The target is a DUF4224 domain-containing protein from Betaproteobacteria.

Target sequence: MNPTLTASELEAITGYRTPSRQLQTLHDRGFTRAYRNRLGEVVLERPHYDAVCRGEYARTNQTRPTVNTTFLRRAA

Starting nanobody (VHH), numbered sequentially like the target: QVQLVESGGGLVQPGRSLRLSCAASGYAFSVLPLAWYRQAPGKQRELVASINPSGSTNYADSVKGRFTISRDNGKNTVYLQMNSLKPEDTAVYYCNVNFNDYWGQGTQVTVSS

Folding the sequences together gives this model.
């Protein structure tokens, strides 16, 4: 199993082929460790992808405040 | 684009079982997180079950031990096995792919004597 997501997987997840749009989509969805390498390619590690997906559904089952902070994670 | 076709709903007596299916079109299905939601009349849509690409699952407390989500990546299909059905499980059940990106049309499940 590849330690990072493939180009086709990234396209499926984000809906874009363009690295800048892929990265923005990933960051908007809470994949805060996604980045572009020196070749301009988006890197998303599979354990991080799995963990964020798992956390997203676990939070959906909880009573939460009126704000949607779980989807607005940024390095601030 | 992903298109979703749900099936398997119906009217059943309490204590019986149903299996919902949702067939997806598109590529790279195996990398996508999948879920089932439901919405009862006059209530908000709620998450019932989810399965991420690694196979990890999550369930609403009201269905734990009775419902099982599964995926068949070879058939691009997600399933919901619903056992020991109760009247409070009555709802329209929606297939969901890639978080909020894609939704099915819904299939009615009615549990009544």
């Amino acid at each position: 199993m590849n330690p990072t997501l493939t180009a086709s997987e990234l396209e499926a997840i984000t809906g874009y082929r363009t690295p800048s749009r892929q990265l923005q989509t990933l960051h908007d969805r809470g994949f805060t460790r996604a980045y572009r390498n020196r070749l301009g390619e988006v890197v998303l590690e599979r354990p991080h992808y799995d963990a964020v997906c798992r956390g997203e559904y676990a939070r959906t089952n909880q009573t939460r405040p009126t704000v949607n902070t779980t989807f607005l994670r940024r390095a601030a | 684009q992903v298109q979703l076709v749900e099936s398997g709903g119906g009217l059943v007596q309490p204590g019986r079982s149903l299996r919902l299916s949702c067939a997806a079109s598109g590529y790279a299905f195996s990398v996508l997180p999948l879920a089932w939601y439901r919405q009862a009349p006059g209530k908000q849509r709620e998450l019932v079950a989810s399965i991420n690409p690694s196979g990890s699952t999550n369930y609403a407390d009201s269905v734990k031990g009775r419902f099982t989500i599964s995926r068949d990546n070879g058939k691009n299909t997600v399933y919901l096995q619903m056992n020991s059905l109760k009247p409070e499980d009555t709802a329209v059940y929606y297939c969901n792919v890639n978080f909020n990106d894609y939704w099915g049309q819904g299939t009615q499940v009615t549990v009544s004597s």

Every structure and outcome here is a computed prediction, and no binding was measured.

## Round 1: D101→Y

In the binder's CDR3, D101 forms a salt bridge with target R29. Against the starting design, the first incumbent, D101→Y is predicted to be deleterious. The tyrosine lies against R29, and binder N58 loses contact with target Y57. An aromatic ring can rest on arginine, but here that seems a poor exchange for an opposite charge.

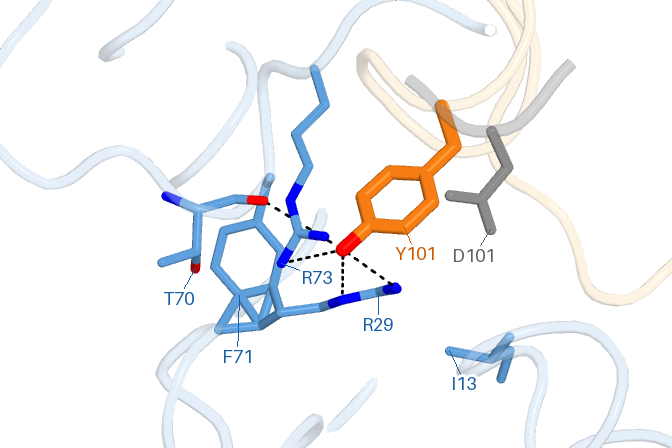
D101→Y near target R29, with the old side chain gray, the new one orange and target residues blue. In every panel, a dashed line is a polar contact in that particular model; the text counts only contacts that most of the models share.

## Round 2: S50→L

Binder S50, in CDR2, sits against target Y57. The swap S50→L is predicted to be strongly deleterious. No reliable bound arrangement emerges, so the leucine's contacts cannot be read. One possibility is that the space beside Y57 holds a serine but nothing as bulky as leucine.

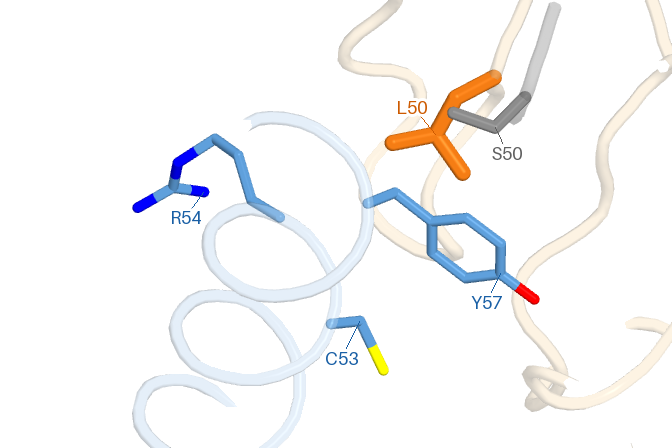
S50→L with target C53, R54 and Y57.

## Round 3: D101→N

D101→N keeps the size of the binder side chain that pairs with target R29 but removes its charge. The predicted effect is deleterious. The asparagine only grazes target I13 and R73, and the binder shifts. Its L34 backbone gains a hydrogen bond to target Y57, while contacts from binder Y27, L47 and N58 to target E11, T60 and Y57, respectively, disappear. With both replacements falling short, the negative charge appears to be what matters.

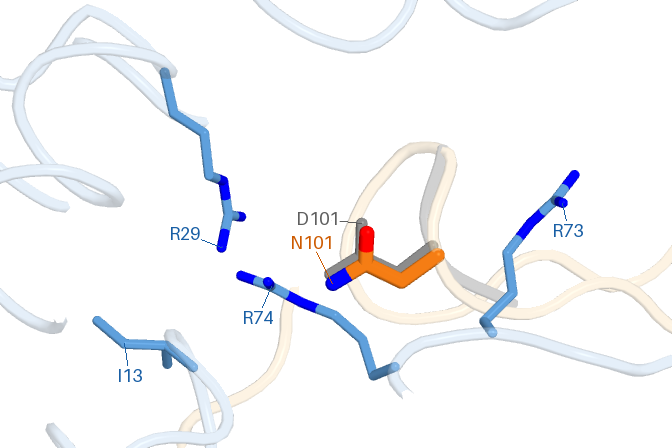
D101→N near target I13, R29 and R73, with the old binder overlaid on the new pose.

## Round 4: S54→D

Binder S54, in CDR2, makes only glancing contact with target D50 and R54. S54→D is predicted to be beneficial, and it becomes the incumbent. The aspartate forms a salt bridge with target R54, though it also lies against the like-charged target D50. Attraction to the arginine probably outweighs that repulsion, so a nearby acid need not rule out adding another.

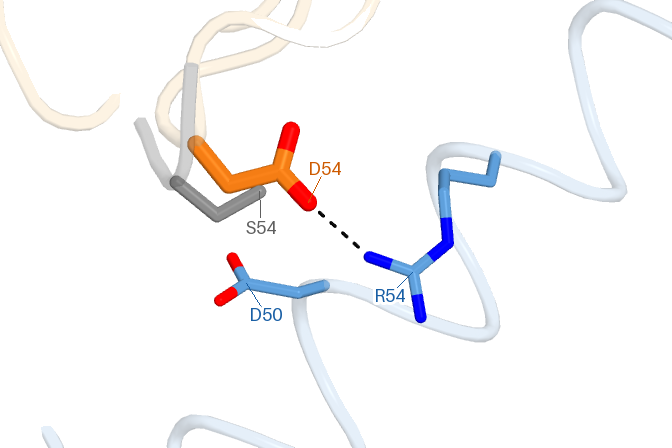
S54→D with target D50 and R54.

## Round 5: N98→S

In CDR3, binder N98 hydrogen-bonds to the backbone of target I13. Shortening it with N98→S is predicted to be deleterious. The serine finds no consistent partner, and the binder moves. Its F99 leaves target Y57 for R29, its P33 and P53 meet target C53, and its S56 loses target R54. Serine is polar but probably too short to make the hydrogen bond that helps position this loop.

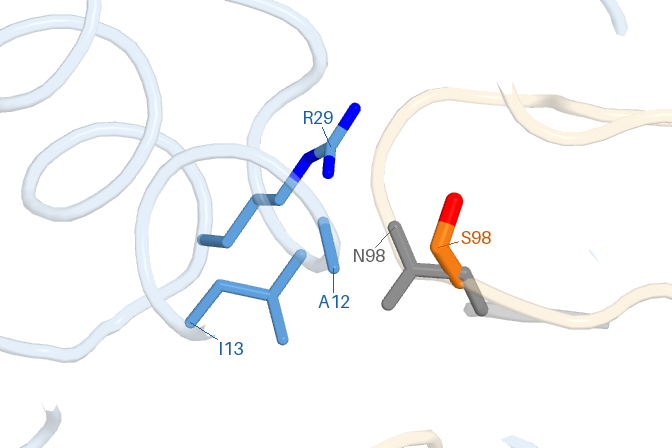
N98→S with target A12, I13 and R29.

## Round 6: N98→R

N98→R puts a long, positive side chain where the binder's asparagine bonds to the target I13 backbone. This swap is predicted to be strongly deleterious. The arginine bonds instead to the backbone of target C53, and the pose changes. Binder P33, A35 and F99 all lose target Y57, with P33 moving to target C53 and F99 to target R29. A hydrogen bond made elsewhere apparently cannot replace the original, particularly when the packing around Y57 is disrupted.

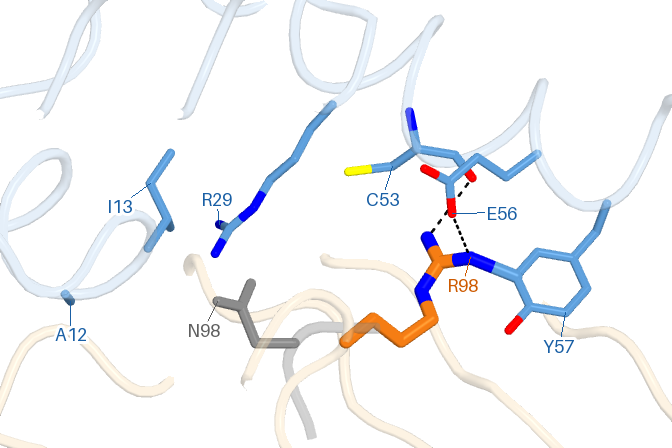
N98→R with target I13, R29, C53 and Y57.

## Round 7: V31→I

Binder V31, in CDR1, nestles among target L5, E9, I13 and Y49, and its backbone hydrogen-bonds to Y49. V31→I is predicted to be neutral, so valine stays. Isoleucine keeps the same partners and the same bond. This largely hydrophobic patch seems to accept an extra carbon without rewarding it.

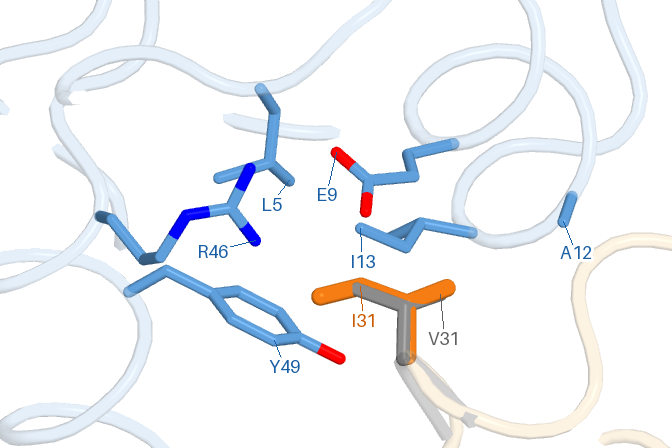
V31→I with target L5, E9, I13 and Y49.

## Round 8: N52→V

In the incumbent, CDR2 residue N52 rests on target C53 and Y57. The prediction for N52→V is beneficial, and the swap is carried forward alongside binder D54. Valine touches the same residues, while binder P33 loses its packing against target Y57. The gain probably comes from better-matched chemistry: a cysteine and an aromatic ring suit a nonpolar neighbor, whereas an amide gives up water there without a hydrogen bond to the target in return.

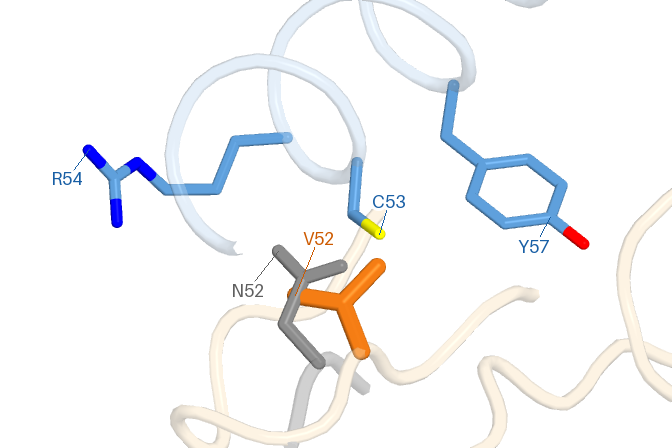
N52→V with target C53, R54 and Y57.

## Round 9: N98→E

Binder N98 still donates its hydrogen bond to the target I13 backbone. Replacing it through N98→E is predicted to be strongly deleterious. The glutamate lies against target Y57 in a shifted pose. Binder P33 regains Y57, but binder F99 abandons it for target R29, and binder D101 loses its salt bridge. A carboxylate cannot donate to a backbone carbonyl. Since serine, arginine and glutamate all lose the bond and move the binder, the site appears to need a donor with asparagine's reach.

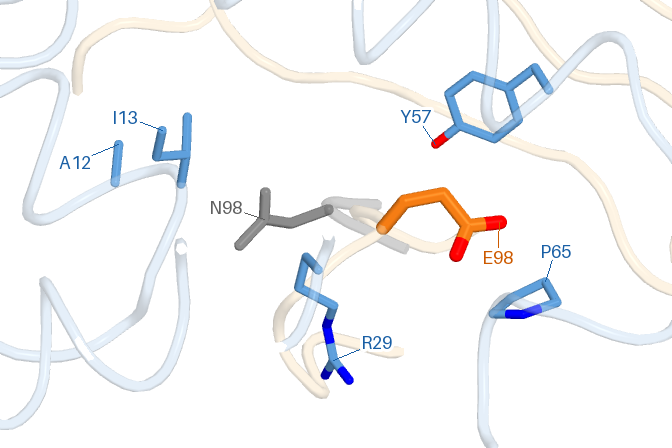
N98→E with target I13, R29 and Y57.

## Round 10: V31→L

V31→L changes the shape of the CDR1 side chain seated among target L5, E9, I13 and Y49. It is predicted to be strongly deleterious. Leucine retains the backbone hydrogen bond and most of the packing, but loses target L5. Neighboring binder L32 also loses target A12, while binder F99 picks up target F31. Valine and isoleucine branch at the beta carbon, and leucine branches farther out, so shape probably matters here more than volume.

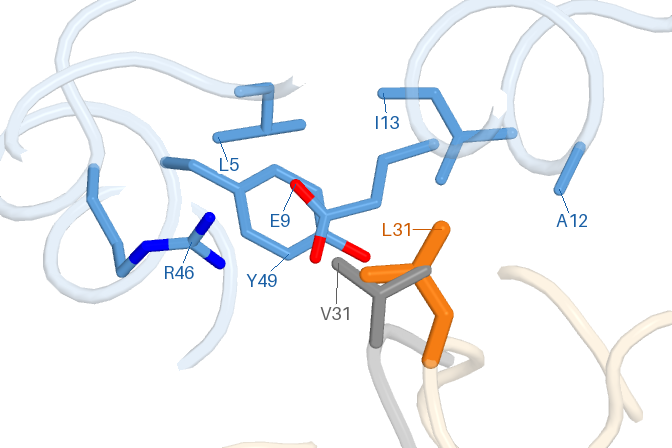
V31→L with target L5, E9, A12, I13 and Y49.

## Round 11: P33→F

Binder P33, in CDR1, now only brushes target Y49, C53 and Y57. P33→F is predicted to be strongly deleterious. The model cannot place the binder with confidence, so any explanation is tentative. The ring may be too large, or the loop may depend on proline's rigidity. Light contact does not necessarily mean spare room.

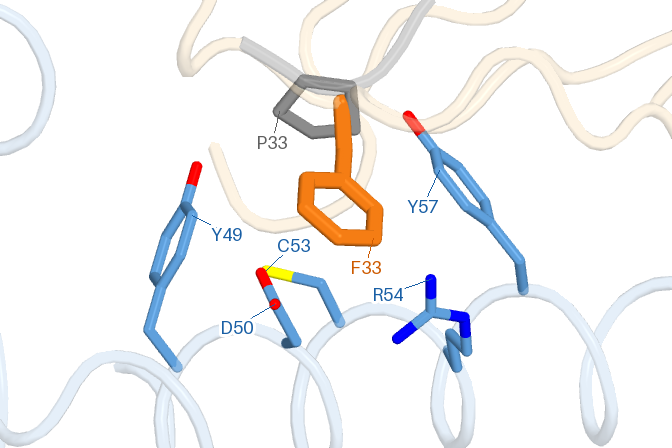
P33→F with target Y49, C53 and Y57.

## Round 12: F99→Y

The ring of binder F99, in CDR3, lies against target C53, E56 and Y57. Adding a hydroxyl with F99→Y is predicted to be deleterious. Tyrosine keeps those neighbors, and binder Y27 gains contact with target S8, so the contacts do not explain the decline. The hydroxyl may be partly buried without a partner.

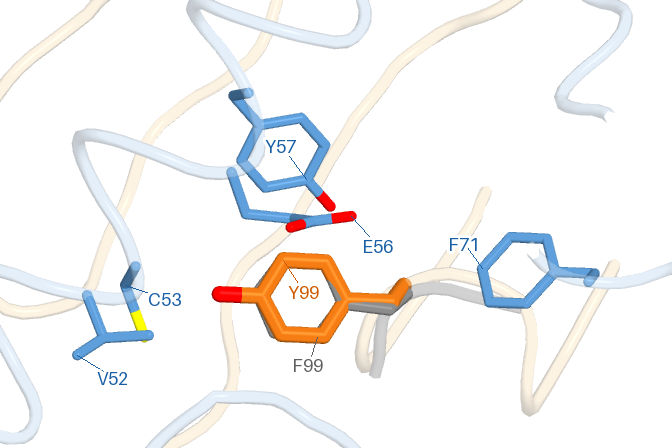
F99→Y with target C53, E56 and Y57.

## Round 13: Y59→S

Binder Y59, at the end of CDR2, has no persistent contact with the target in the incumbent. Y59→S is predicted to be neutral and is not kept. Serine makes no lasting contact either. The starting design's hydrogen bond from this position to target N61 used the binder's backbone, which fits a side chain that contributes little.

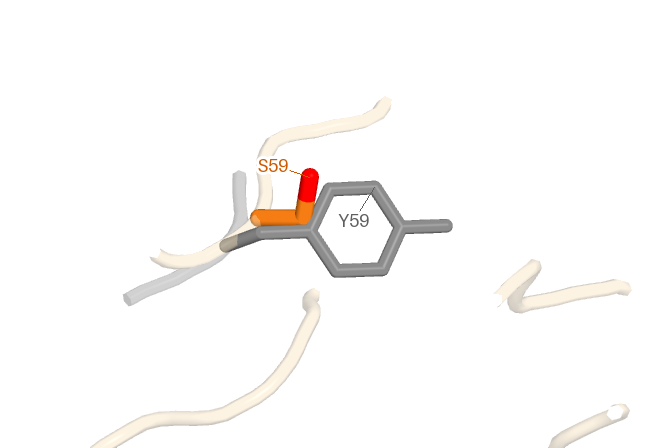
Y59→S, with no target residue close enough to be drawn.

## Round 14: N96→Q

At the base of CDR3, binder N96 just reaches the edge of target Y57. Lengthening it with N96→Q is predicted to be beneficial, and the new incumbent carries V52, D54 and Q96. The glutamine hydrogen-bonds to target Y57, while binder P33 settles on target C53 and binder L47 on target N61. The extra methylene probably brings the same amide chemistry within bonding distance.

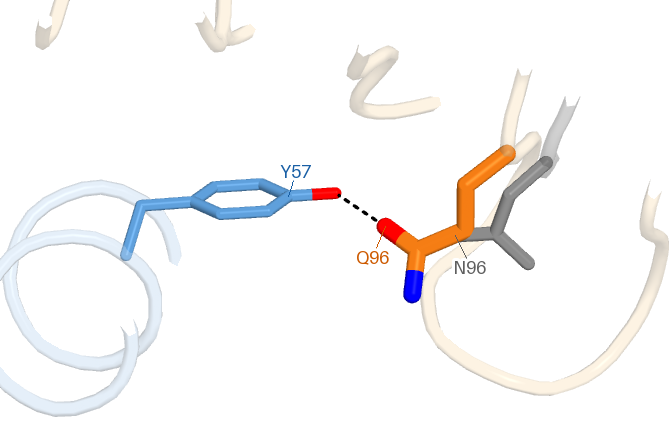
N96→Q with target Y57.

## Round 15: L34→V

Binder L34, in CDR1, has only marginal contact with target Y57. The predicted effect of L34→V is neutral, leaving the incumbent unchanged. Valine is just as peripheral, and binder V31 loses contact with target L5. This side chain usually points into a nanobody's core, which may explain its small influence on the interface.

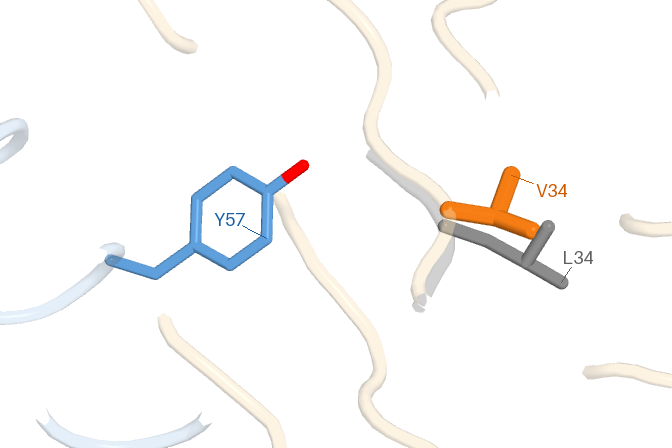
L34→V with target Y57.

## Round 16: P33→V

Binder P33 now packs against target C53. P33→V, a swap between residues of similar size, is predicted to be strongly deleterious. Valine touches both target C53 and Y57, but the binder is displaced. Its A35 and L47 lose target Y57, L47 also loses target N61, and its F99 gains target R29 and F31. Because valine and phenylalanine both fare badly, bulk alone is an unlikely explanation, and proline's compact ring or backbone constraint may be needed.

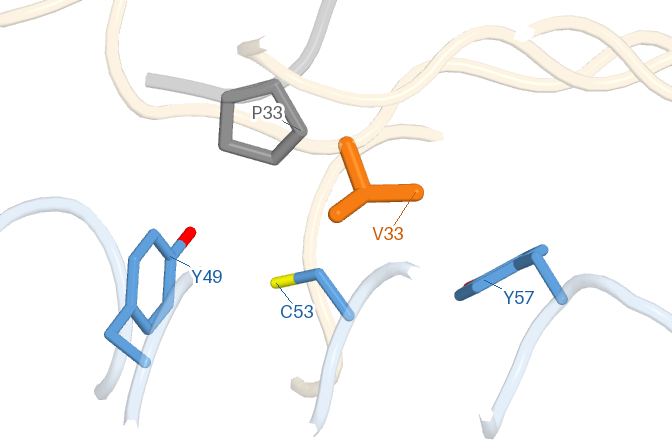
P33→V with target Y49, C53 and Y57.

## Round 17: D101→L

D101→L places a hydrophobic side chain at the binder's salt bridge to target R29. This is predicted to be deleterious. Leucine hardly meets the arginine, and binder L47 loses target N61. Aromatic, neutral polar and aliphatic replacements have now all fallen short, which supports the inference that R29 calls for a negative charge.

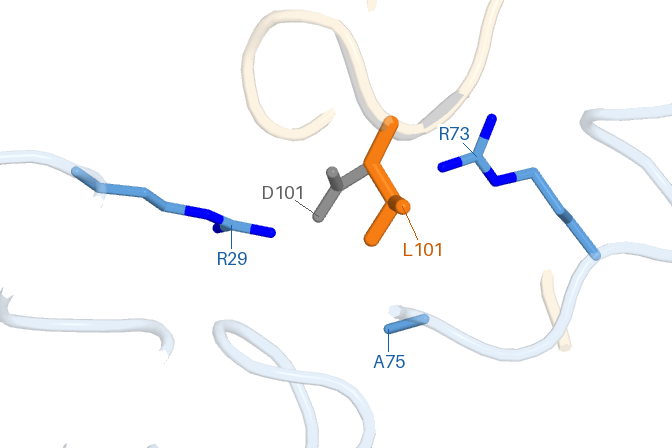
D101→L near target R29 and R73, with the old binder overlaid on the new pose.

## Round 18: Y27→H

In CDR1, binder Y27 covers target S8, E11 and A12 and hydrogen-bonds to E11. Y27→H is predicted to be neutral, and tyrosine remains. Histidine still packs against S8 and E11, loses A12, and bonds to the S8 backbone instead. Either polar ring seems able to serve here, with one hydrogen bond standing in for the other.

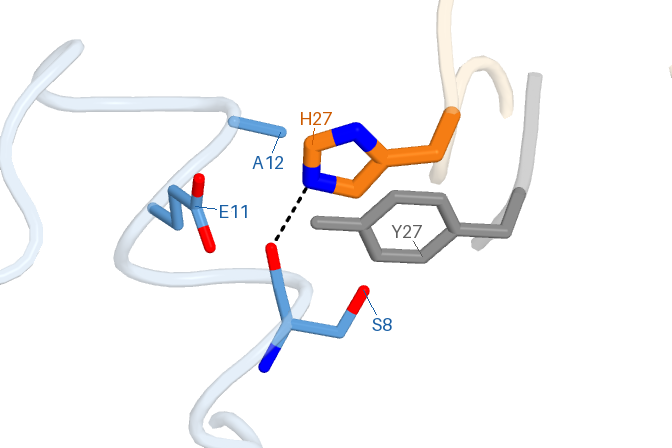
Y27→H with target S8, E11 and A12.

## Round 19: P53→W

Binder P53, in CDR2, fits against target Y49 and C53. For P53→W, the prediction is strongly deleterious. Tryptophan leaves both partners and lies against target M1, R46 and D50, while binder P33 regains target Y57. The large ring probably cannot fit where proline sits, and trades a snug nonpolar site for a more charged surface.

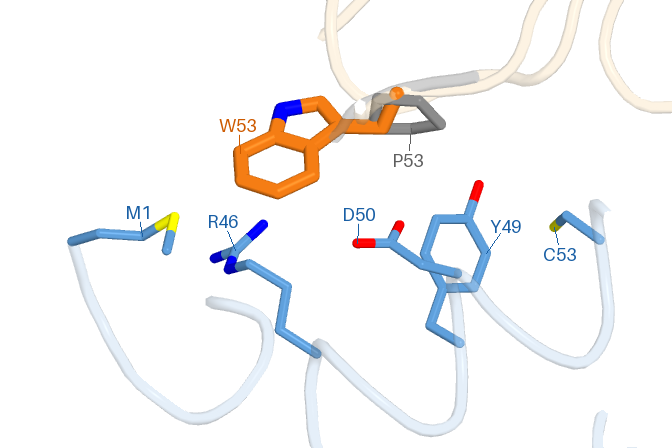
P53→W with target M1, R46, Y49, D50 and C53.

## The resulting design

The best design overall is the round 14 incumbent, carrying N52→V + S54→D + N96→Q. It is predicted to be a large improvement on the start, with a confidently modelled interface.

Final sequence: QVQLVESGGGLVQPGRSLRLSCAASGYAFSVLPLAWYRQAPGKQRELVASIVPDGSTNYADSVKGRFTISRDNGKNTVYLQMNSLKPEDTAVYYCQVNFNDYWGQGTQVTVSS

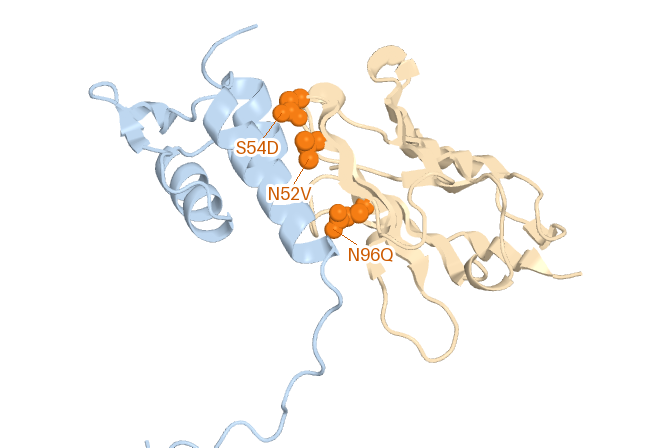
The final complex, with the target pale blue, the binder pale orange and side chains that differ from the start as orange spheres.

## What the target wants

The predictions favor a close fit around target C53 and Y57. Binder P33, A35, L47, S50, V52, P53 and F99 line this helical face, and binder Q96 adds a hydrogen bond to Y57. The preferred residues are proline at 33 and 53, a small side chain at 50, a compact nonpolar one at 52, glutamine at 96 and phenylalanine at 99.

At the patch formed by target L5, E9, I13 and Y49, they favor valine or isoleucine at binder position 31, and asparagine at 98 to bond to the I13 backbone. Aspartates at binder positions 54 and 101 suit target R54 and R29, respectively. Binder positions 27, 34 and 59 tolerate the swaps tried.

The changes to avoid, on these predictions, are added bulk at binder positions 33, 50 and 53, valine at 33, leucine at 31, a hydroxyl on F99, and loss of the N98 amide or the D101 charge. The modelled gains come from modest changes in charge, polarity or reach that preserve the binder's pose.